Engineer: The target is the gliding motility regulatory protein from Pirellulaceae, possibly just one domain of it.

Target sequence: MSTLHVTNDRDIVLVDDDELEIKLFARFMTLSQLNNPLQSFTSGEEFLSFMNEVDQDKQPVPAIAMIDVRMPVMNGFEVVQAVRANPSFAEIPMVVMFSNSDAPVDEQKARDAGADAYIVKPQGFEGYLQILNMLATGQEIEGESPVTYFK

Starting minibinder: GPEEMRRRVEALIREDGATLREYRRRAEAGEGEEIEQLVRQYENLVEFLRELLREAIEAEREERRRQ

The two are predicted to dock like this:
Amino acid sequence: MSTLHVTNDRDIVLVDDDELEIKLFARFMTLSQLNNPLQSFTSGEEFLSFMNEVDQDKQPVPAIAMIDVRMPVMNGFEVVQAVRANPSFAEIPMVVMFSNSDAPVDEQKARDAGADAYIVKPQGFEGYLQILNMLATGQEIEGESPVTYFK
Amino acid sequence: GPEEMRRRVEALIREDGATLREYRRRAEAGEGEEIEQLVRQYENLVEFLRELLREAIEAEREERRRQ
């Protein structure tokens, strides 16, 4: 796989304990081709509680979950593992890591946890826009991509 | 943490600020309305990032006070 494409109107979920990262992501989304709503959680526990509500048909299935690696109490690898360990959560089309780290060990941990891809947070707006517009249109990122796909 | 977020916003400002300066030079060279639109977009972006930096610096200072 060499692209990630959100093909429905469901929520884009972002899980990141830093509210300023969420604010940054939300602003960049408004400047992208994505029209999906953003649902954010500041902890893995809050996200998994939300997913239990999805399982009970109290909330709609998200289109994608983008999960930060470093969070207190429950890190992103543990969140992905919990999602993958529960068959009721299999309906999320894409579960990806969205991390500041480009370390190969973190990419391997994400693969072992069952993530679909590992995305390194870009250093500038143009990189963010490439990722967000890829989600909107399915168009592959040209050149050096910040995305590692696991399939 | 707050220090990591501050450093991240500083890096964004450096990168996107450099892009803004490049687009300003091209606009001054008369490259047309598309580049002028990019200049306005990046000016708004950099202003947002500077506001976010102030928030990140304050968050870092608040964390230090609790310790």

Analyst: All structures and binding effects here come from computation rather than measurement.

Engineer: Take E4Y+F48Q+E55I. On binder helix 1, E4 hydrogen-bonds to target N100. On helix 2, F48 lies against target L24 and R27, while E55 touches L20 and salt-bridges K23. Would this bind better or worse than the running best, the starting design?

Analyst: Far worse, by prediction, with no reliable placement on the target. Losing both an aromatic contact and a charge pair could explain it, but the mutations can't be judged separately.

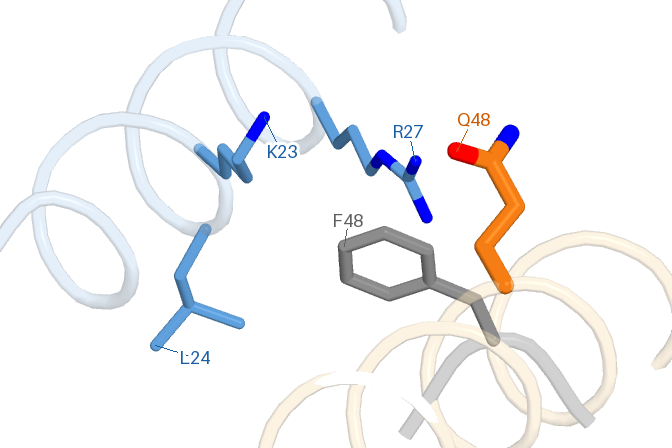
F48Q beside target K23, L24 and R27, with the old side chain gray, the new one orange and target residues blue. Dashes in these pictures mark polar contacts in a single prediction; the discussion ignores those that don't recur across predictions.

Engineer: What is the expected effect of M5V+A11N+E55W? On helix 1, M5 rests on target D18, L20 and E21, and A11 grazes Q123. E55 pairs with target K23.

Analyst: Binding is expected to diminish greatly, and the complex is uncertain. Valine may lack methionine's reach, and tryptophan cannot form the salt bridge.

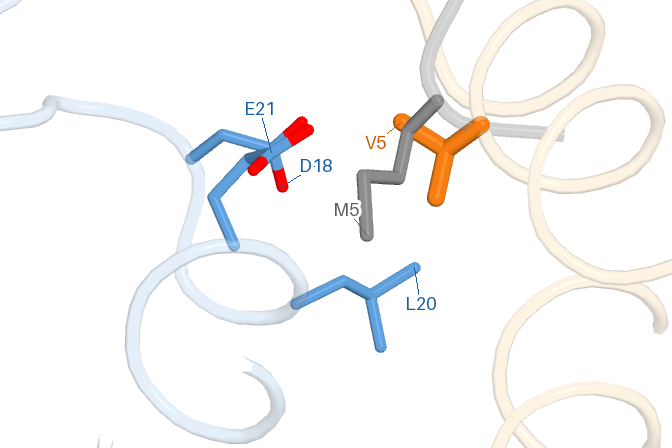
M5V with target D18, L20 and E21.

Engineer: A18P+R50E changes a residue on each binder helix, neither in steady contact with the target. True or false: it is predicted to bind less well than the running best.

Analyst: True, far less well, with no dependable pose. Contacts don't explain this. Proline lacks the backbone NH a helix needs, so the binder's own fold may suffer.

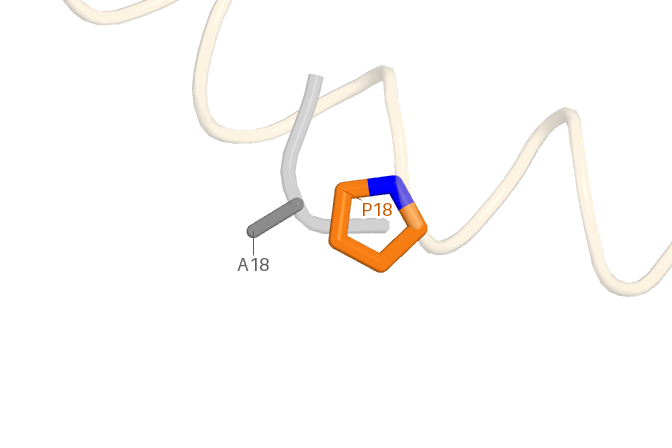
A18P, with no target residue near enough to draw.

Engineer: In E4D+L52A, E4 is the partner of target N100, and L52 on helix 2 sits against target L20, K23 and L24. Better or worse?

Analyst: Neither; the prediction is about the same, so the running best stays. The binder docks differently, with D4 making no steady contact and A52 on target F125. That tie doesn't show L52 is dispensable in the original pose.

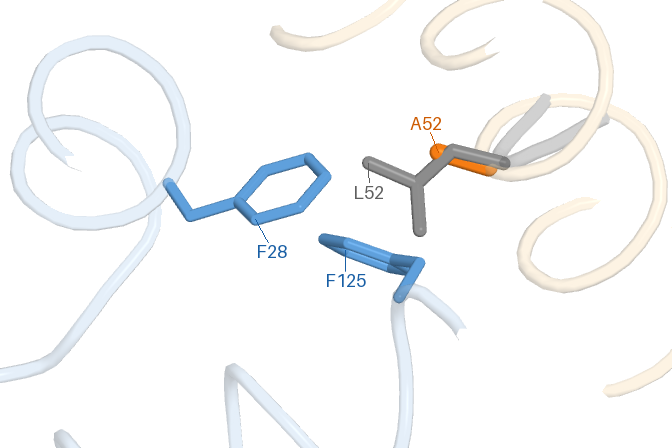
L52A with target F28 and F125, the old binder laid onto the new pose.

Engineer: What should I expect from M5A+D16F+I35S? M5 covers target D18, L20 and E21. D16, on helix 1, touches target G124 and F125 and hydrogen-bonds to the F125 backbone. I35, on helix 2, has no steady target contact.

Analyst: Much weaker predicted binding, and no trustworthy pose. Alanine offers little packing surface, phenylalanine's side chain cannot make that hydrogen bond, and serine might loosen the binder's fold. Any could contribute.

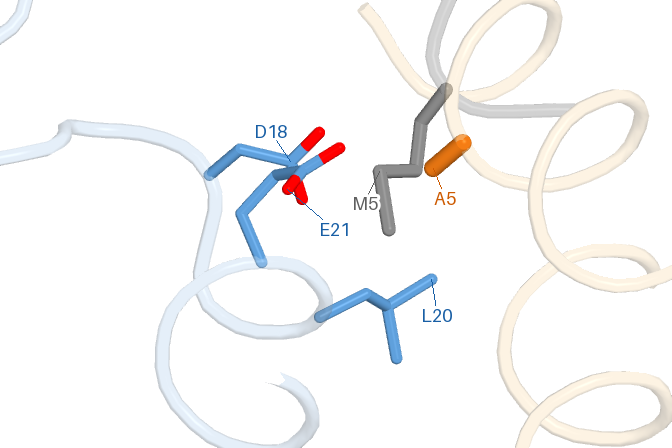
M5A near target D18, L20 and E21.

Engineer: Consider L12M+E55D. L12, on helix 1, contacts target L24, Q123 and G124, and E55 contacts L20 and K23. True or false: predicted binding falls below the running best.

Analyst: False; it is predicted to bind about as well, and isn't carried forward. M12 keeps target L24 and Q123 and trades G124 for Y128, while binder E15 loses G124. D55 retains both L20 and the K23 salt bridge. Preserving hydrophobicity and charge probably explains the tolerance.

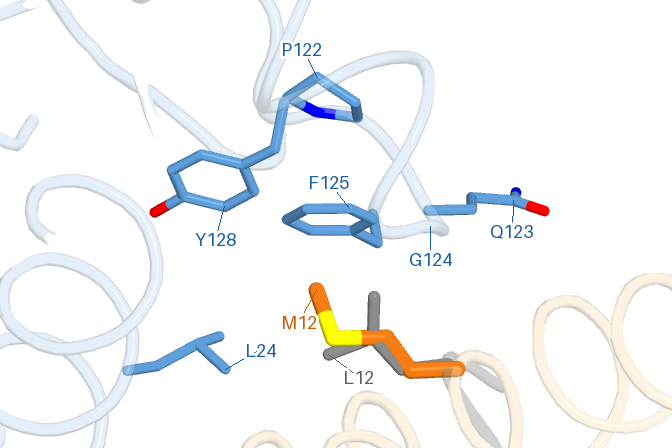
L12M among target L24, P122, Q123, G124, F125 and Y128.

Engineer: Would L49S+A56I be better or worse? Both sit on helix 2, where L49 just brushes target L24 and A56 just brushes L20.

Analyst: Far worse in the prediction, which finds no convincing pose. Such light contacts explain little. Perhaps L49 supports the packing between the binder's helices, or isoleucine crowds position 56.

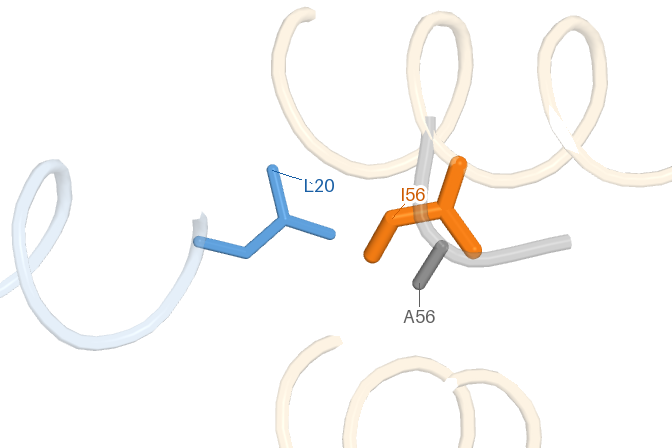
A56I next to target L20.

Engineer: What is the expected effect of L45Q+L52F+A56Y? On helix 2, L45 nestles against target F28 and F125, L52 meets L20, K23 and L24, and A56 skims L20.

Analyst: A large expected loss of binding, with the docking unresolved. Glutamine is a polar replacement beside aromatic rings, and the added bulk near target L20 may not fit.

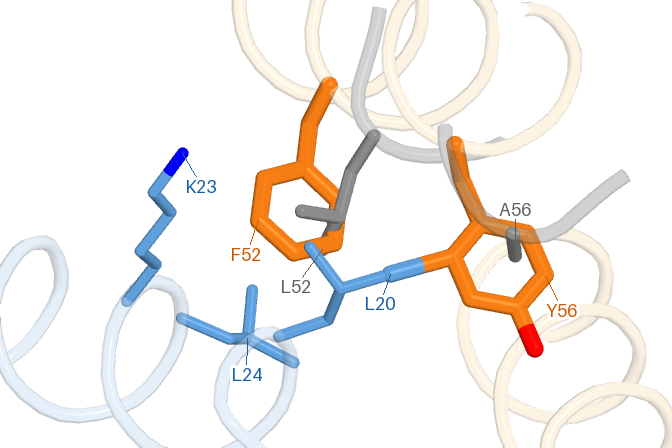
L52F+A56Y with target L20, K23 and L24.

Engineer: Now R8M+L12W+E55L. R8, on helix 1, salt-bridges target E21, touches K121, and hydrogen-bonds to N100, Y128 and the P122 backbone. L12 meets target L24, Q123 and G124, and E55 pairs with K23. True or false: modelled binding drops.

Analyst: True, it is modelled to bind less well, in a different pose. M8 only grazes target T30 and L31, W12 lies on R27 and L31, and L55 has no steady contact. The polar side chains may have helped set the orientation.

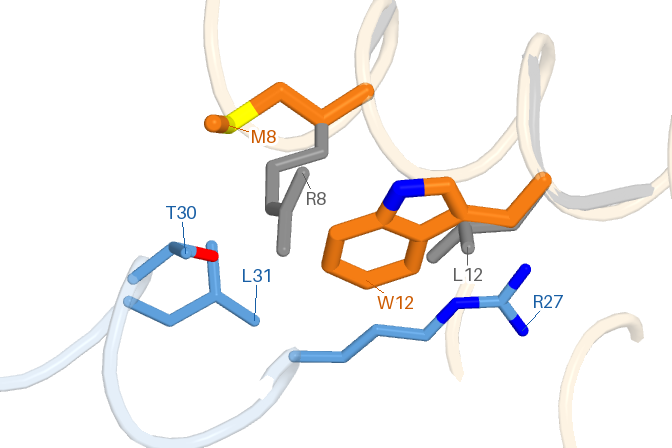
R8M+L12W with target R27, T30 and L31, the old binder laid onto the new pose.

Engineer: How about R8Y+E15L+L45F? R8 holds that polar network, E15 on helix 1 touches target Q123 and G124, and L45 meets F28 and F125. Better or worse?

Analyst: Predicted to be worse. Y8 keeps only the hydrogen bond to the target's P122 backbone, and L15 keeps only Q123. F45 adds target L24 and R27, but that apparently doesn't compensate for losing arginine's charge and hydrogen bonds.

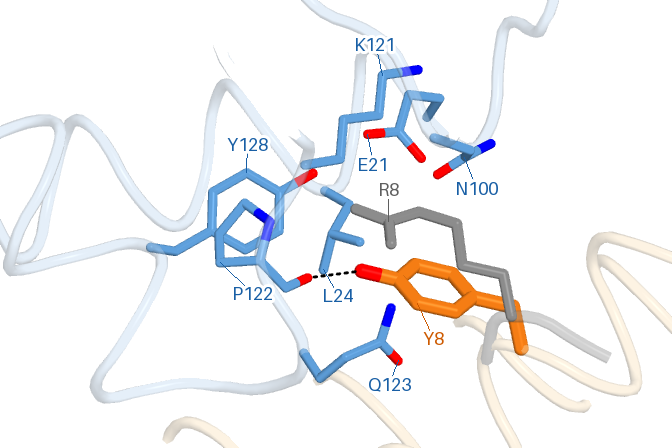
R8Y with target E21, L24, N100, K121, P122, Q123 and Y128.

Engineer: What is expected of A11T+Y23E+L49F? A11 and L49 lightly touch target Q123 and L24, respectively. Binder Y23, on helix 1, has no steady target contact.

Analyst: Binding is expected to fall sharply, with no settled pose. Lost contacts hardly account for it. Both smaller and larger replacements of L49 have now fared poorly, suggesting a size constraint, though neither came alone.

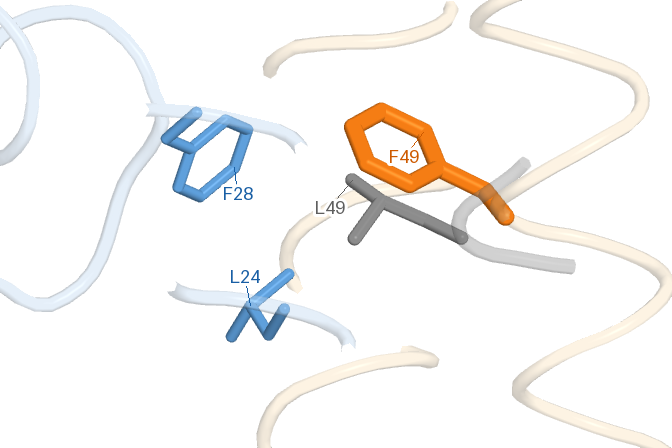
L49F beside target L24 and F28.

Engineer: In G1H+M5Y+Y42R, G1 at the binder's loose tip grazes target D18, M5 lies on D18, L20 and E21, and Y42 on helix 2 leans on F125. True or false: predicted binding declines.

Analyst: True, steeply, and the model can't place the binder with confidence. Arginine gives up a ring against target F125, and tyrosine may be too rigid to replace methionine.

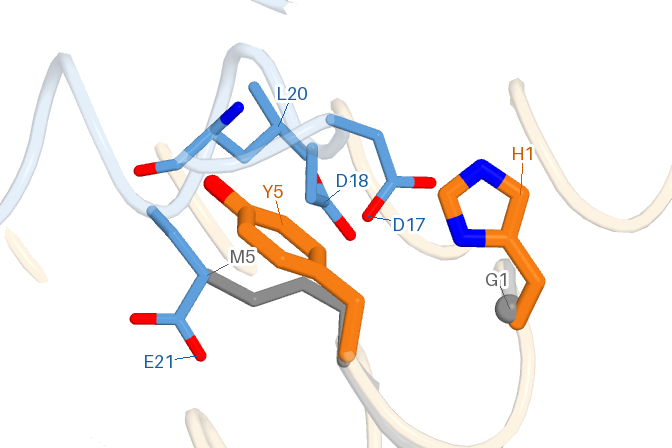
M5Y+G1H with target D17, D18, L20 and E21, the mutant laid onto the earlier design's pose.

Engineer: Would E15Q+Q41M+N44D be better or worse? E15 touches target Q123 and G124. On helix 2, Q41 skims target F125 and N44 skims R27.

Analyst: Better, by prediction, and it becomes the running best. M41 now packs against target F125, Q15 keeps only G124, and D44 still just grazes R27. Methionine plausibly suits the aromatic ring, and aspartate may favor the nearby positive charge, but neither effect is isolated.

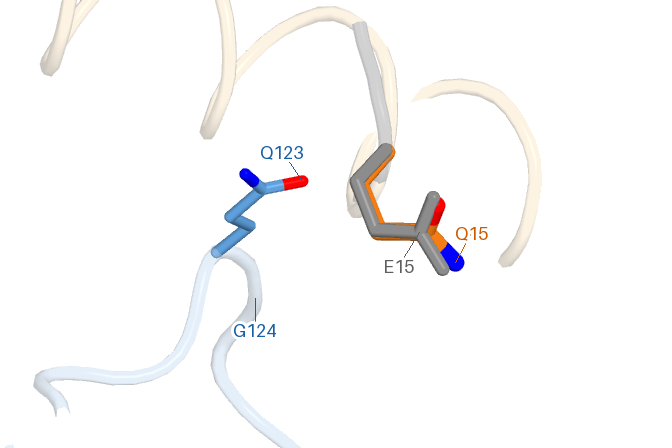
E15Q with target Q123 and G124.

Engineer: On that design, what is the expected effect of D44E+L45M+F48Y? D44 grazes target R27, L45 contacts F28 and F125, and F48 contacts L24 and R27.

Analyst: Binding is expected to diminish greatly, and no pose is reliable. The mutations look conservative, so the cause is unclear. This stretch of helix 2 may be sensitive to shape.

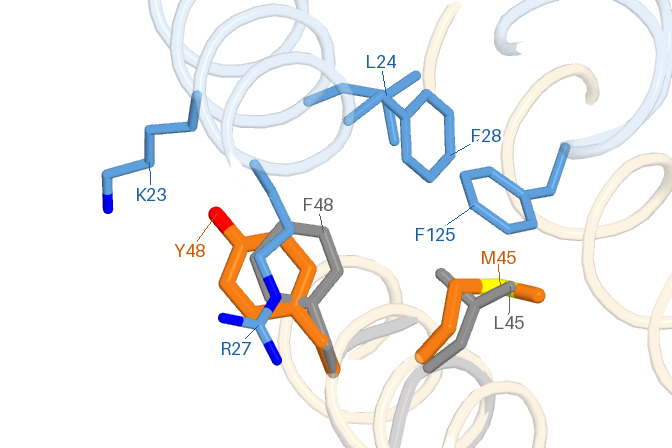
F48Y+L45M with target K23, L24, R27, F28 and F125.

Engineer: L45I+F48R again changes the leucine on target F28 and F125 and the ring on L24 and R27. True or false: it is predicted to bind less well than the running best.

Analyst: True, far less well. The binder docks differently, with I45 on target L20 and K23, and R48 touching L24 and salt-bridging E21. Repulsion from target R27 might drive the move, and a new salt bridge evidently doesn't ensure a better design.

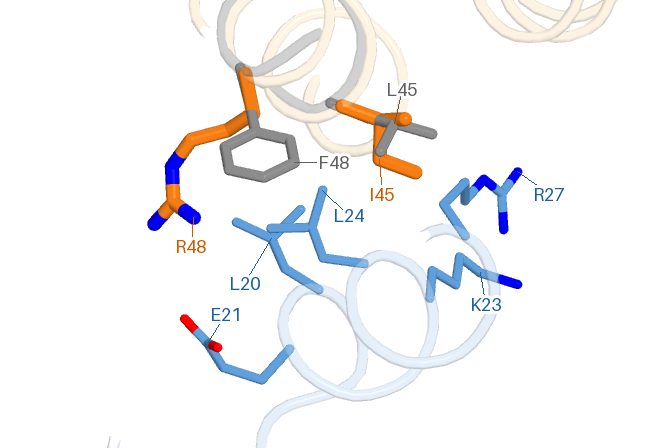
L45I+F48R with target L20, E21, K23, L24 and R27, the old binder laid onto the new pose.

Engineer: With L12T+F48W, L12 starts against target L24, Q123 and G124, and F48 against L24 and R27. Better or worse?

Analyst: Neither; predicted binding is about the same, and the running best stands. T12 loses target L24 and G124, but still touches Q123 and hydrogen-bonds to its backbone. W48 keeps L24 and R27 and adds K23. Gains and losses may cancel.

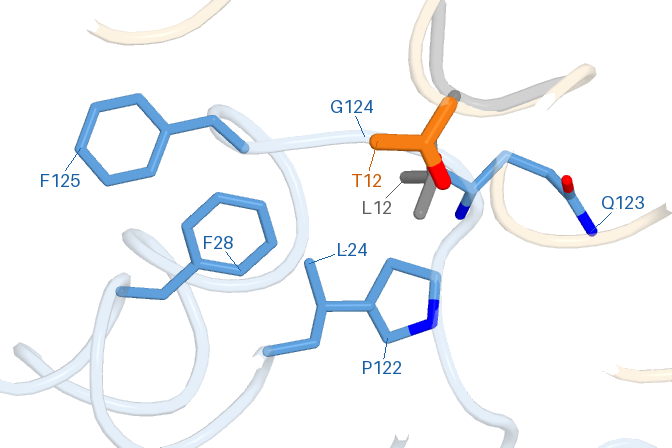
L12T with target L24, F28, P122, Q123, G124 and F125.

Engineer: What is the expected effect of D16Y+I35V? D16 touches target G124 and F125 and hydrogen-bonds to the F125 backbone. I35 has no steady target contact.

Analyst: It is expected to enhance binding greatly, and becomes the running best. Y16 packs on target F125 and hydrogen-bonds to its backbone, while V35 still makes no steady contact. The pose shifts: binder M5 trades target D18 and E21 for E19, and R8 leaves E21 to salt-bridge D18 and touch L20. Tyrosine offers a ring plus a hydroxyl that the earlier F16 lacked, which may matter, though V35 could also contribute.

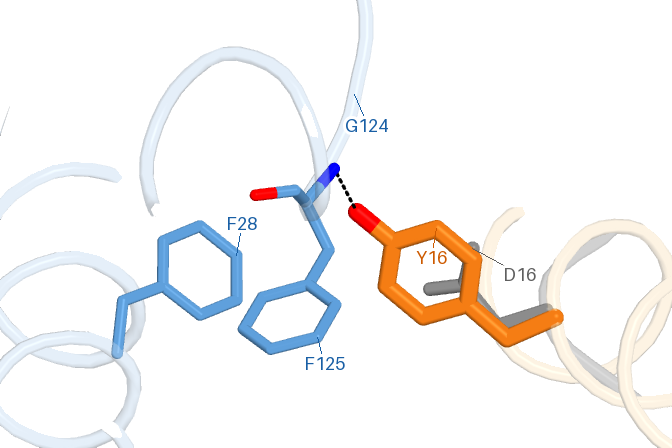
D16Y with target F28, G124 and F125, the old binder laid onto the new pose.

Engineer: Which design is best overall?

Analyst: That last mutant, carrying E15Q+D16Y+I35V+Q41M+N44D. It is predicted to bind far better than the start, with a confidently modelled interface.

Final sequence: GPEEMRRRVEALIRQYGATLREYRRRAEAGEGEEVEQLVRMYEDLVEFLRELLREAIEAEREERRRQ

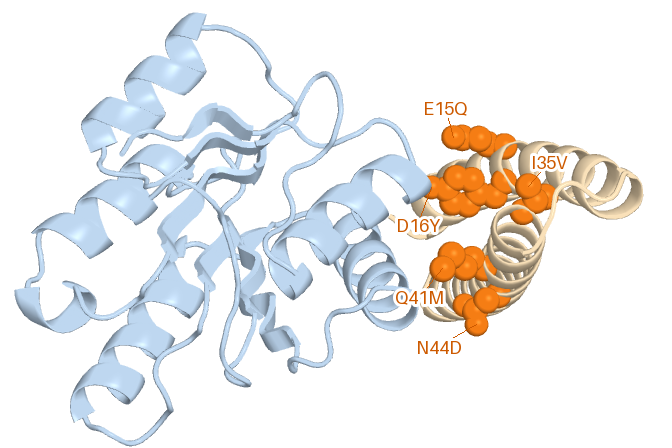
The final complex, with the target pale blue, the binder pale orange and side chains that differ from the start as orange spheres.

Engineer: So what does this target want from a binder?

Analyst: The predictions favor surrounding target F125 with hydrophobic and aromatic side chains, here binder Y16, M41, Y42 and L45. Y16 also hydrogen-bonds to its backbone, M41 reaches target L129, and L45 covers F28 and L31. Next door, target E126 takes hydrogen bonds from binder Y23 and Y42 and packs against L38.

Along the target helix running from E19 to L31, they favor nonpolar packing: binder M5 on E19 and L20, L12 on L24, F48 on K23 and R27, and L52 on K23. Complementary charges flank this, with binder R8 pairing with target D18 and binder D44 with target R27. Methionine or threonine at binder position 12, tryptophan at 48 and aspartate at 55 appear tolerated in the earlier pose.

The predictions argue against proline within a helix, removing the charge at binder position 8 or 55, putting glutamine or arginine at 48, and replacing M5, L45 or L49. Those warnings all come from combined mutations, so each remains an inference.